Side-chain swaps in a minibinder against the chaperone Skp

The target was the chaperone protein Skp from Wohlfahrtiimonas, or possibly one domain of it. The binding site lay on helices that offered a mixture of hydrophobic, aromatic and charged side chains, and the binder was a helical protein of 69 residues.

Target sequence: MLKAILLISCNLAFNAATAQSLKVGVVDMPRLVEEYSQIKGVQKSLQDEFAQKDEMLRNLSLEMKNSQDSIVTSALDDSERKENERSLLNLEREYARLASEFRQDYNLRRNEELYKMHKEITDTILEYAEDNQYDLIMESGMIFSADRLQVTDSILNKLREKLEK

Starting binder sequence: MRLPTLEELKEILKEKTKGASFFGLANSFFKTKDDYYRFAEKHGFTDALSEEEFDRLFDELMEEHAKNN

Modelled complex:
Amino acid sequence: MLKAILLISCNLAFNAATAQSLKVGVVDMPRLVEEYSQIKGVQKSLQDEFAQKDEMLRNLSLEMKNSQDSIVTSALDDSERKENERSLLNLEREYARLASEFRQDYNLRRNEELYKMHKEITDTILEYAEDNQYDLIMESGMIFSADRLQVTDSILNKLREKLEK
Amino acid sequence: MRLPTLEELKEILKEKTKGASFFGLANSFFKTKDDYYRFAEKHGFTDALSEEEFDRLFDELMEEHAKNN
């Protein structure tokens, strides 16, 4: 009787010690960024912001084509042809300048939006980890993780809730 | 497994941006650039293009974009 009670007590203490484990979560950060961007409508917002710049480049491109067609197809004298060729060169230079400027503008705005989303996602992961008593949440560096560790959808739902407030 | 060459990237981007607006071209370009460097970092490649070399692809795409309008 006493020896059996002692063995049971030892097993219970051992099992209690082995039941204490790390709570680990895994997120797919690229998926979070992509899906959160869709929910916020970031692509449409940037597209609307750049609509005038798109129109400017399209109009310049049409002007360049019309100038080129005028050089090739009309019965211009040499003086008119040379003037139109100079004008086309100026249009080409302006197109290249604006395209470079608008690339820099787009890159800045894109990076600002990505930074904001990444911060919002990171803050939400930290809140989720605290609320659910996670010890560690990883985004990379794994060869393998079990599906039960995946919390990407939970983070996305929490992000969605924040947008509704 | 290896990184795409500069020529392979150019052909990929030309196909992705065929008929695109400036915004569409810029969006595809920067997404492809981010994916390229993420892939290089993930797999430990040390022979990735410099950002300056990669960014010259944008200038080439815009030159072709101007001709296709």
């Amino acid at each position: 009787m006493l020896k059996a009670i002692l063995l049971i007590s030892c097993n219970l203490a051992f099992n209690a010690a082995t039941a204490q484990s790390l709570k680990v979560g895994v997120v797919d950060m690229p998926r979070l960024v992509e899906e959160y961007s869709q929910i916020k409508g970031v692509q449409k917002s940037l597209q609307d912001e750049f609509a005038q710049k798109d129109e400017m480049l399209r109009n310049l491109s049409l002007e360049m084509k019309n100038s080129q067609d005028s050089i090739v197809t009309s019965a211009l004298d040499d003086s008119e042809r040379k003037e139109n060729e100079r004008s086309l060169l100026n249009l080409e230079r302006e197109y290249a300048r604006l395209a470079s400027e608008f690339r820099q503008d787009y890159n800045l705005r894109r990076n600002e939006e990505l930074y904001k989303m990444h911060k919002e996602i990171t803050d939400t992961i930290l809140e989720y980890a605290e609320d659910n008593q996670y010890d560690l949440i990883m985004e990379s560096g794994m060869i393998f993780s079990a599906d039960r560790l995946q919390v990407t959808d939970s983070i996305l739902n929490k992000l969605r809730e924040k947008l509704e407030k | 497994m290896r990184l795409p060459t500069l020529e392979e990237l150019k052909e990929i981007l030309k196909e992705k941006t065929k008929g695109a607006s400036f915004f569409g071209l810029a969006n595809s370009f920067f997404k492809t650039k981010d994916d390229y460097y993420r892939f290089a970092e993930k797999h430990g490649f040390t022979d990735a293009l410099s950002e300056e070399e990669f960014d010259r692809l944008f200038d080439e795409l815009m030159e072709e974009h101007a001709k296709n309008n």

Nothing was measured: the complexes were predicted, and every effect on binding was judged from their computed interface scores. Each variant was built on and compared with the best design so far, called the reference. Below, swapped residues belong to the binder and the residues they touch belong to the target.

At the start, the binder's second helix placed F22, F23, A26, N27, F30 and D34 along a stretch of the target that included D54, Y106 and R110. From its third helix, F58, M62, H65 and A66 met a patch around the target's Y95 and R103.

The first swap was F30->W, where the phenylalanine lay against R103, Y106, N107 and R110. It was predicted to be neutral, and the reference stood. Tryptophan gave up R103 but kept the other partners, suggesting that this surface could accommodate a larger aromatic ring without rewarding it.

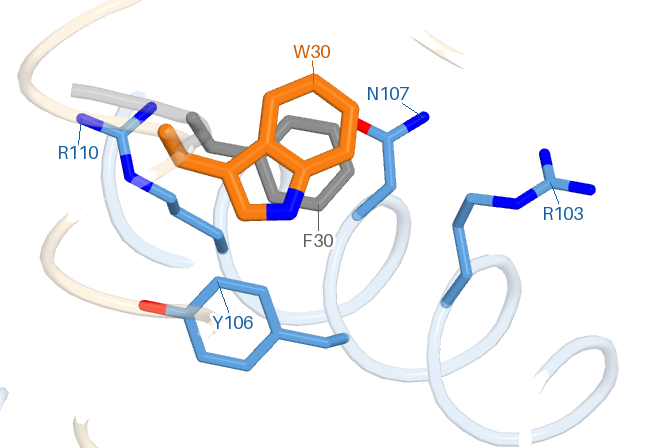
F30->W beside target R103, Y106, N107 and R110, with the old side chain in gray, the new one in orange and target residues in blue. Only one of the repeated predictions is pictured each time, with dashes for its possible hydrogen bonds; a bond that most other predictions lack is treated as absent in the text.

A26->Y replaced a small residue in the second helix that touched Y106. The variant was a poorer predicted binder. Tyrosine reached F102 and R103 as well as Y106, and hydrogen-bonded to the backbone of A99, while binder F22 shifted off F102 and R103. The added contacts did not help, perhaps because the ring crowded a space suited to a methyl group.

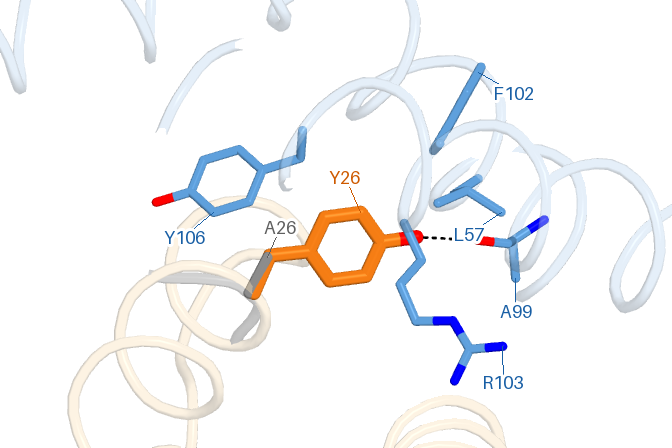
A26->Y with target L57, A99, F102, R103 and Y106.

F30->V put a short, branched side chain in place of the ring that spanned R103, Y106, N107 and R110. This was predicted to be deleterious. Valine retained only Y106 and R110, and probably covered too little of the surface.

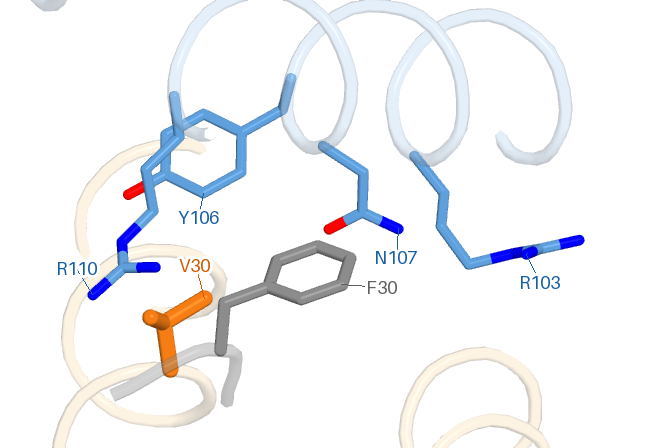
F30->V with target R103, Y106, N107 and R110.

In the third helix, F58->V replaced a phenylalanine resting on R103. By the score, the variant was far inferior. Valine hardly reached the arginine, and binder M62 moved from Y95 and A99 toward R103. The size of the penalty suggested that F58 also supported the packing around it.

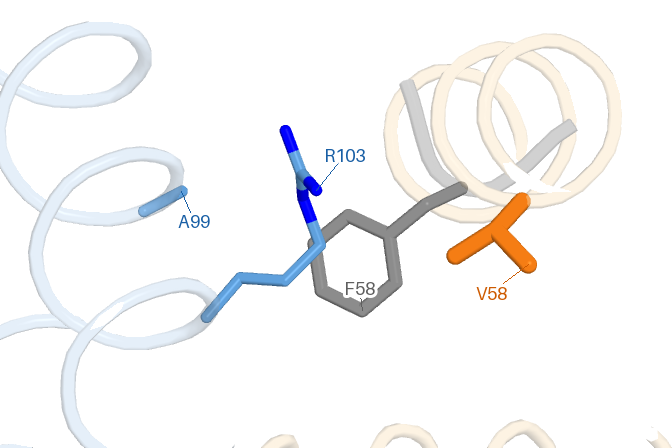
F58->V with target A99 and R103.

F30->L tested a longer aliphatic group at the position facing R103, Y106, N107 and R110. The swap was predicted to be damaging. Like valine, leucine held only Y106 and R110. Both aromatic residues had reached N107, and a flat ring can lie well against amide and guanidinium groups, so shape probably mattered here beyond hydrophobicity.

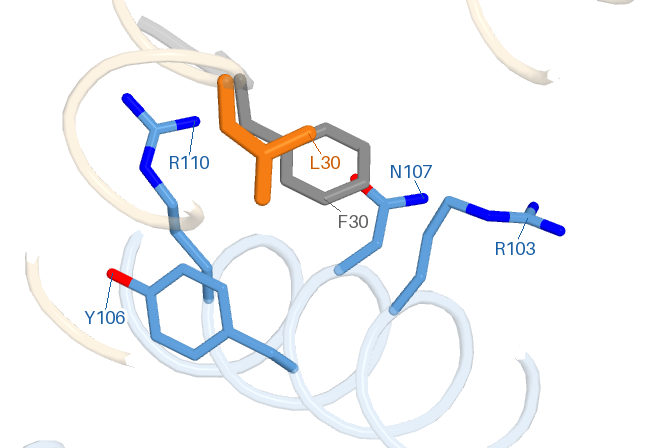
F30->L with target R103, Y106, N107 and R110.

F22->L changed a second-helix residue that touched L57, F102 and R103 and made a backbone hydrogen bond to D54. The result was a better predicted binder and became the reference. Leucine kept only L57, but binder A26 gained F102 and binder D55 formed a salt bridge with R103. The benefit may have come from this resettling of the interface.

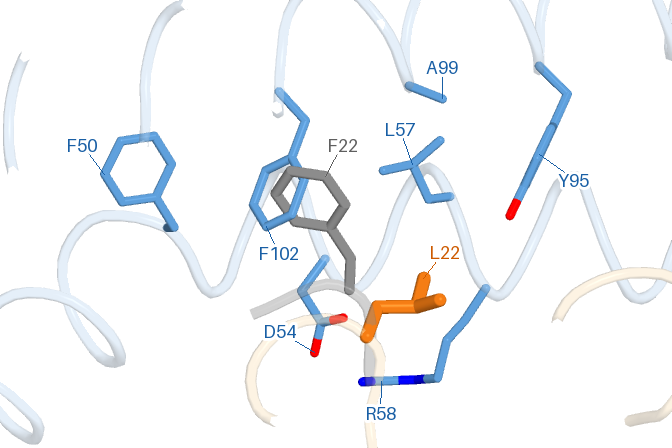
F22->L with target F50, D54, L57, R58, Y95, A99 and F102.

A26->V enlarged the alanine that now sat against both F102 and Y106. The variant was inferior by the score. Valine kept those partners, but binder F23 lost Q43 and binder F58 lost F102. As with tyrosine, extra bulk seemed to disturb the neighbours, and valine's lower helix propensity may have added to the cost.

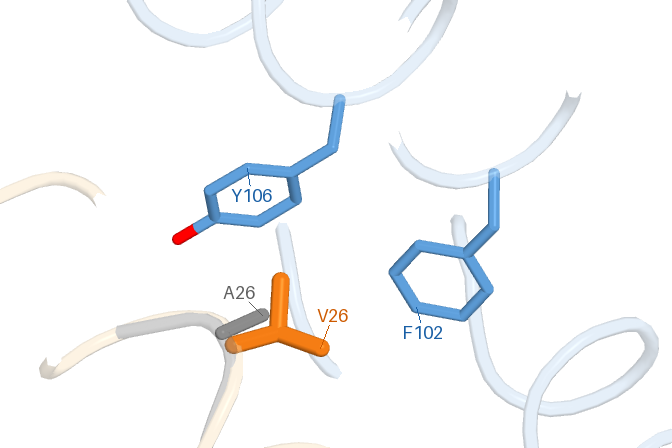
A26->V with target F102 and Y106.

F23->Q and F58->E were made together. F23 had nestled among Q43, L46, Q47 and Y106, while F58 had touched F102 and R103. The pair was predicted to be strongly deleterious. Glutamine met Q47, F102 and Y106 but left Q43 and L46, and glutamate formed a salt bridge with R103. Polar groups apparently substituted poorly for the rings, although this variant could not divide the loss between them.

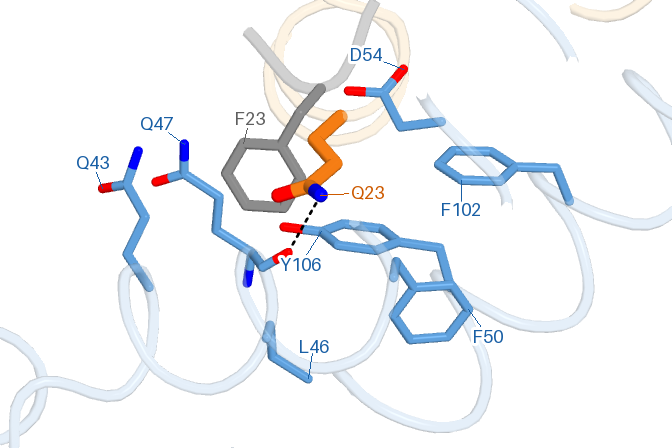
F23->Q with target Q43, L46, Q47, F50, D54, F102 and Y106.

D55->T and E63->V altered acidic residues in the third helix, the former salt-bridged to R103 and the latter just grazing Y95. The combination was predicted to be tolerated, with no gain to carry forward. Threonine still touched R103, and valine remained at the fringe of Y95. The lost salt bridge seemed dispensable, possibly because binder D59 also paired with that arginine.

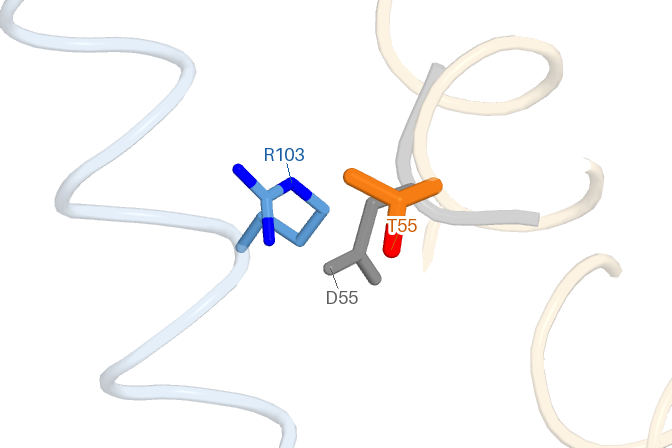
D55->T with target R103.

The next variant combined L22->S, at the contact with L57, and D59->Y, at a salt bridge to R103. It was about level by the score, so the reference was kept. Serine touched L57 and F102 and restored the backbone hydrogen bond to D54, while tyrosine lay against S100 and R103. Either both positions were permissive or their effects cancelled.

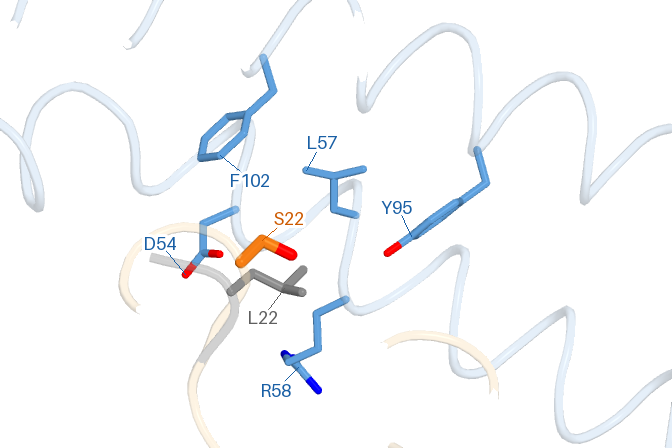
L22->S with target D54, L57, R58, Y95 and F102.

D34->E lengthened the binder's salt-bridge partner for R110, and the accompanying F58->D replaced the ring against F102 and R103. This was a much poorer predicted binder. The complex could not be modelled with confidence, so no new contacts could be assigned. Removal of F58 was the likelier cause, given the result with valine, but the swaps were not separated.

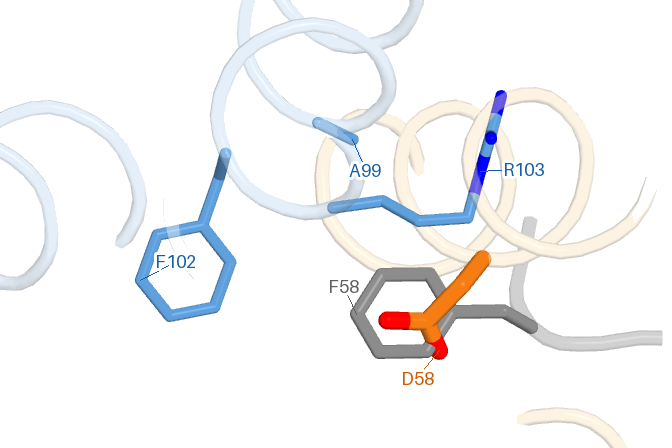
F58->D with target A99, F102 and R103, shown with the variant laid onto the reference's pose.

F23->L was paired with D59->Q, changing the ring among Q43, L46, Q47 and Y106 and an aspartate bridged to R103. Together they were predicted to be severely damaging. Leucine left Q43 and L46 for F50, D54 and F102, and glutamine touched R103 without a charge to pair with it. Since an earlier variant had tolerated losing D59, suspicion fell mainly on position 23.

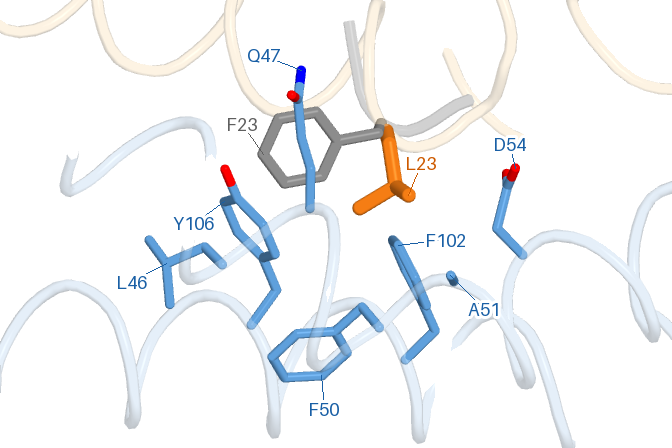
F23->L with target L46, Q47, F50, A51, D54, F102 and Y106.

F23->Y added a hydroxyl to the same ring, while K31->D reversed a second-helix charge that only brushed the target's E34 and R110. The variant proved inferior by the score. Tyrosine kept the phenylalanine's partners and hydrogen-bonded to the backbone of Q43, and aspartate formed a salt bridge with R110. These favorable-looking contacts did not explain the decline.

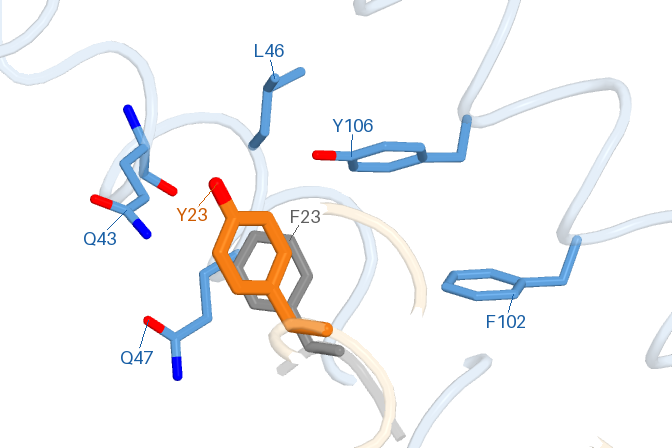
F23->Y with target Q43, L46, Q47, F102 and Y106.

F23->M and D59->F again changed the ring among Q43, L46, Q47 and Y106 and the salt bridge to R103. A poorer predicted binder resulted. Methionine touched Q47, F50, F102 and Y106, and the new phenylalanine turned to A96 and A99. Like glutamine and leucine, methionine missed Q43 and L46, which may have contributed to the loss.

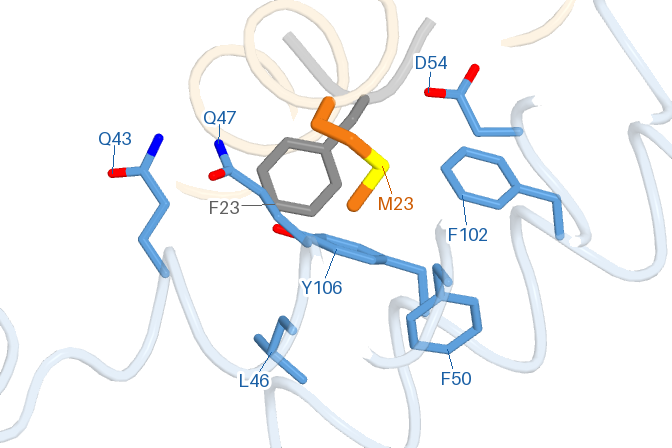
F23->M with target Q43, L46, Q47, F50, D54, F102 and Y106.

F58->E was then made alone, replacing the ring against F102 and R103. It was predicted to be deleterious. Glutamate again bridged to R103 but lost F102, and binder F23, A26 and F30 lost Q43, F102 and Y106, respectively. Charge pairing apparently could not replace the ring's packing. The penalty was smaller than when F23->Q accompanied it, implying that the glutamine had carried a cost of its own.

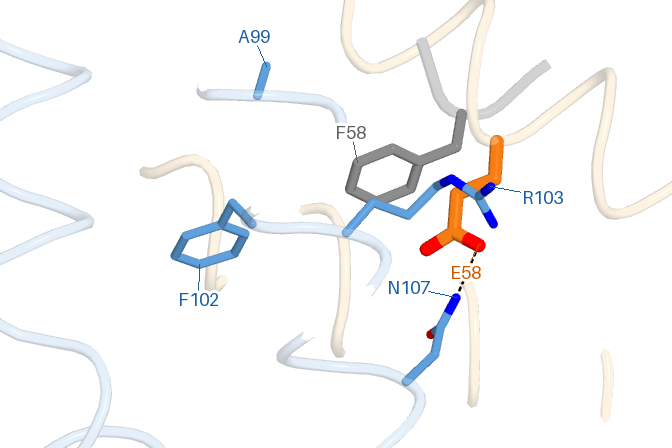
F58->E with target A99, F102, R103 and N107.

N27->H replaced a hydrogen-bond partner of Y106, and K31->R changed the lysine at the edge of the target's E34 and R110. The pair was predicted to be damaging. Histidine touched Q43 but left Y106, while arginine formed a salt bridge with E34. A peripheral ion pair may have been poor compensation for leaving the tyrosine, though neither swap was tested alone.

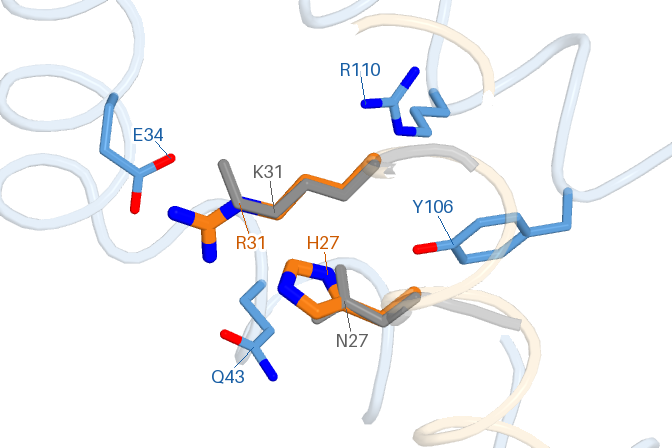
N27->H and K31->R with target E34, Q43, Y106 and R110.

L22->F restored the original residue at the contact with L57, and N27->V replaced the asparagine hydrogen-bonded to Y106. This variant was predicted to be advantageous and became the reference. F22 lay against L57, R58 and Y95 and made the backbone hydrogen bond to D54. Valine nestled against both Q43 and Y106, while binder F23 gained F50 and binder M62 gained L57. A compact nonpolar group probably suited the tyrosine ring better than the amide had.

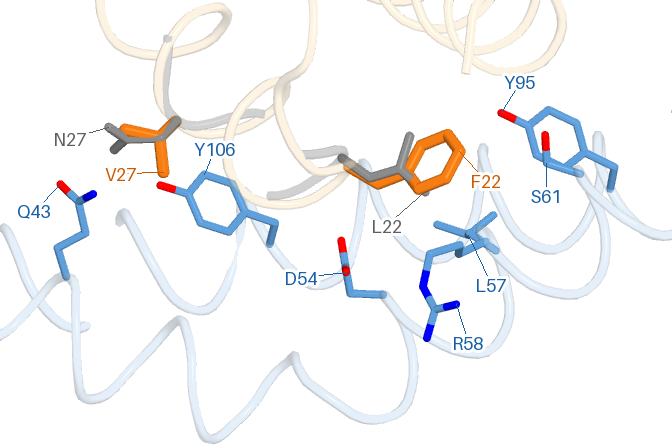
L22->F and N27->V with target Q43, D54, L57, R58, S61, Y95 and Y106.

That last variant was the best overall, a far better predicted binder than the starting design, with a confidently modelled interface. Because position 22 had returned to phenylalanine, it differed from the start only by N27->V. This comparison isolated the valine as the source of the net predicted gain.

Final binder sequence: MRLPTLEELKEILKEKTKGASFFGLAVSFFKTKDDYYRFAEKHGFTDALSEEEFDRLFDELMEEHAKNN

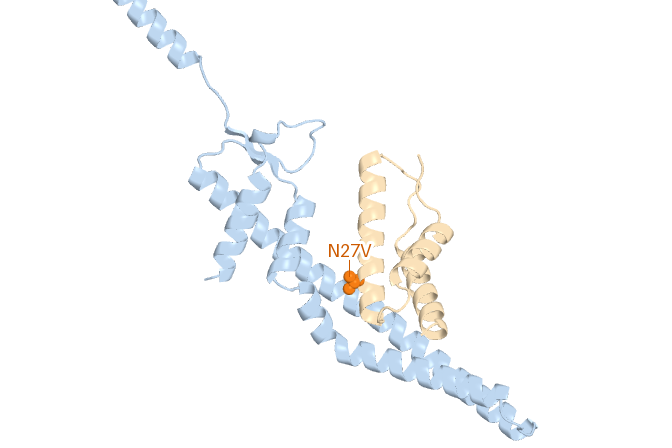
The whole final complex, with the target in pale blue, the binder in pale orange and the side chain that differs from the start as orange spheres.

For this target, the predictions favored close, largely nonpolar packing around Y106 and R103. On the binder's second helix, that meant phenylalanine at 23 reaching Q43 and L46, a small alanine at 26, valine at 27 against Q43 and Y106, and an aromatic ring at 30 spanning Y106, N107 and R110. The evidence for F23 came from paired swaps and was less direct. On the third helix, they favored phenylalanine at 58 against R103. Position 22 was more accommodating: leucine improved on phenylalanine alongside N27, but the best design used phenylalanine alongside V27.

The best design also kept salt bridges from binder D34 to R110 and from binder D55 and D59 to R103, although either of the latter could be lost in a paired swap without a net predicted cost. The predictions argued against bulk at 26, aliphatic residues at 30, small or acidic residues at 58, and giving up a well-seated ring for a new hydrogen bond or salt bridge.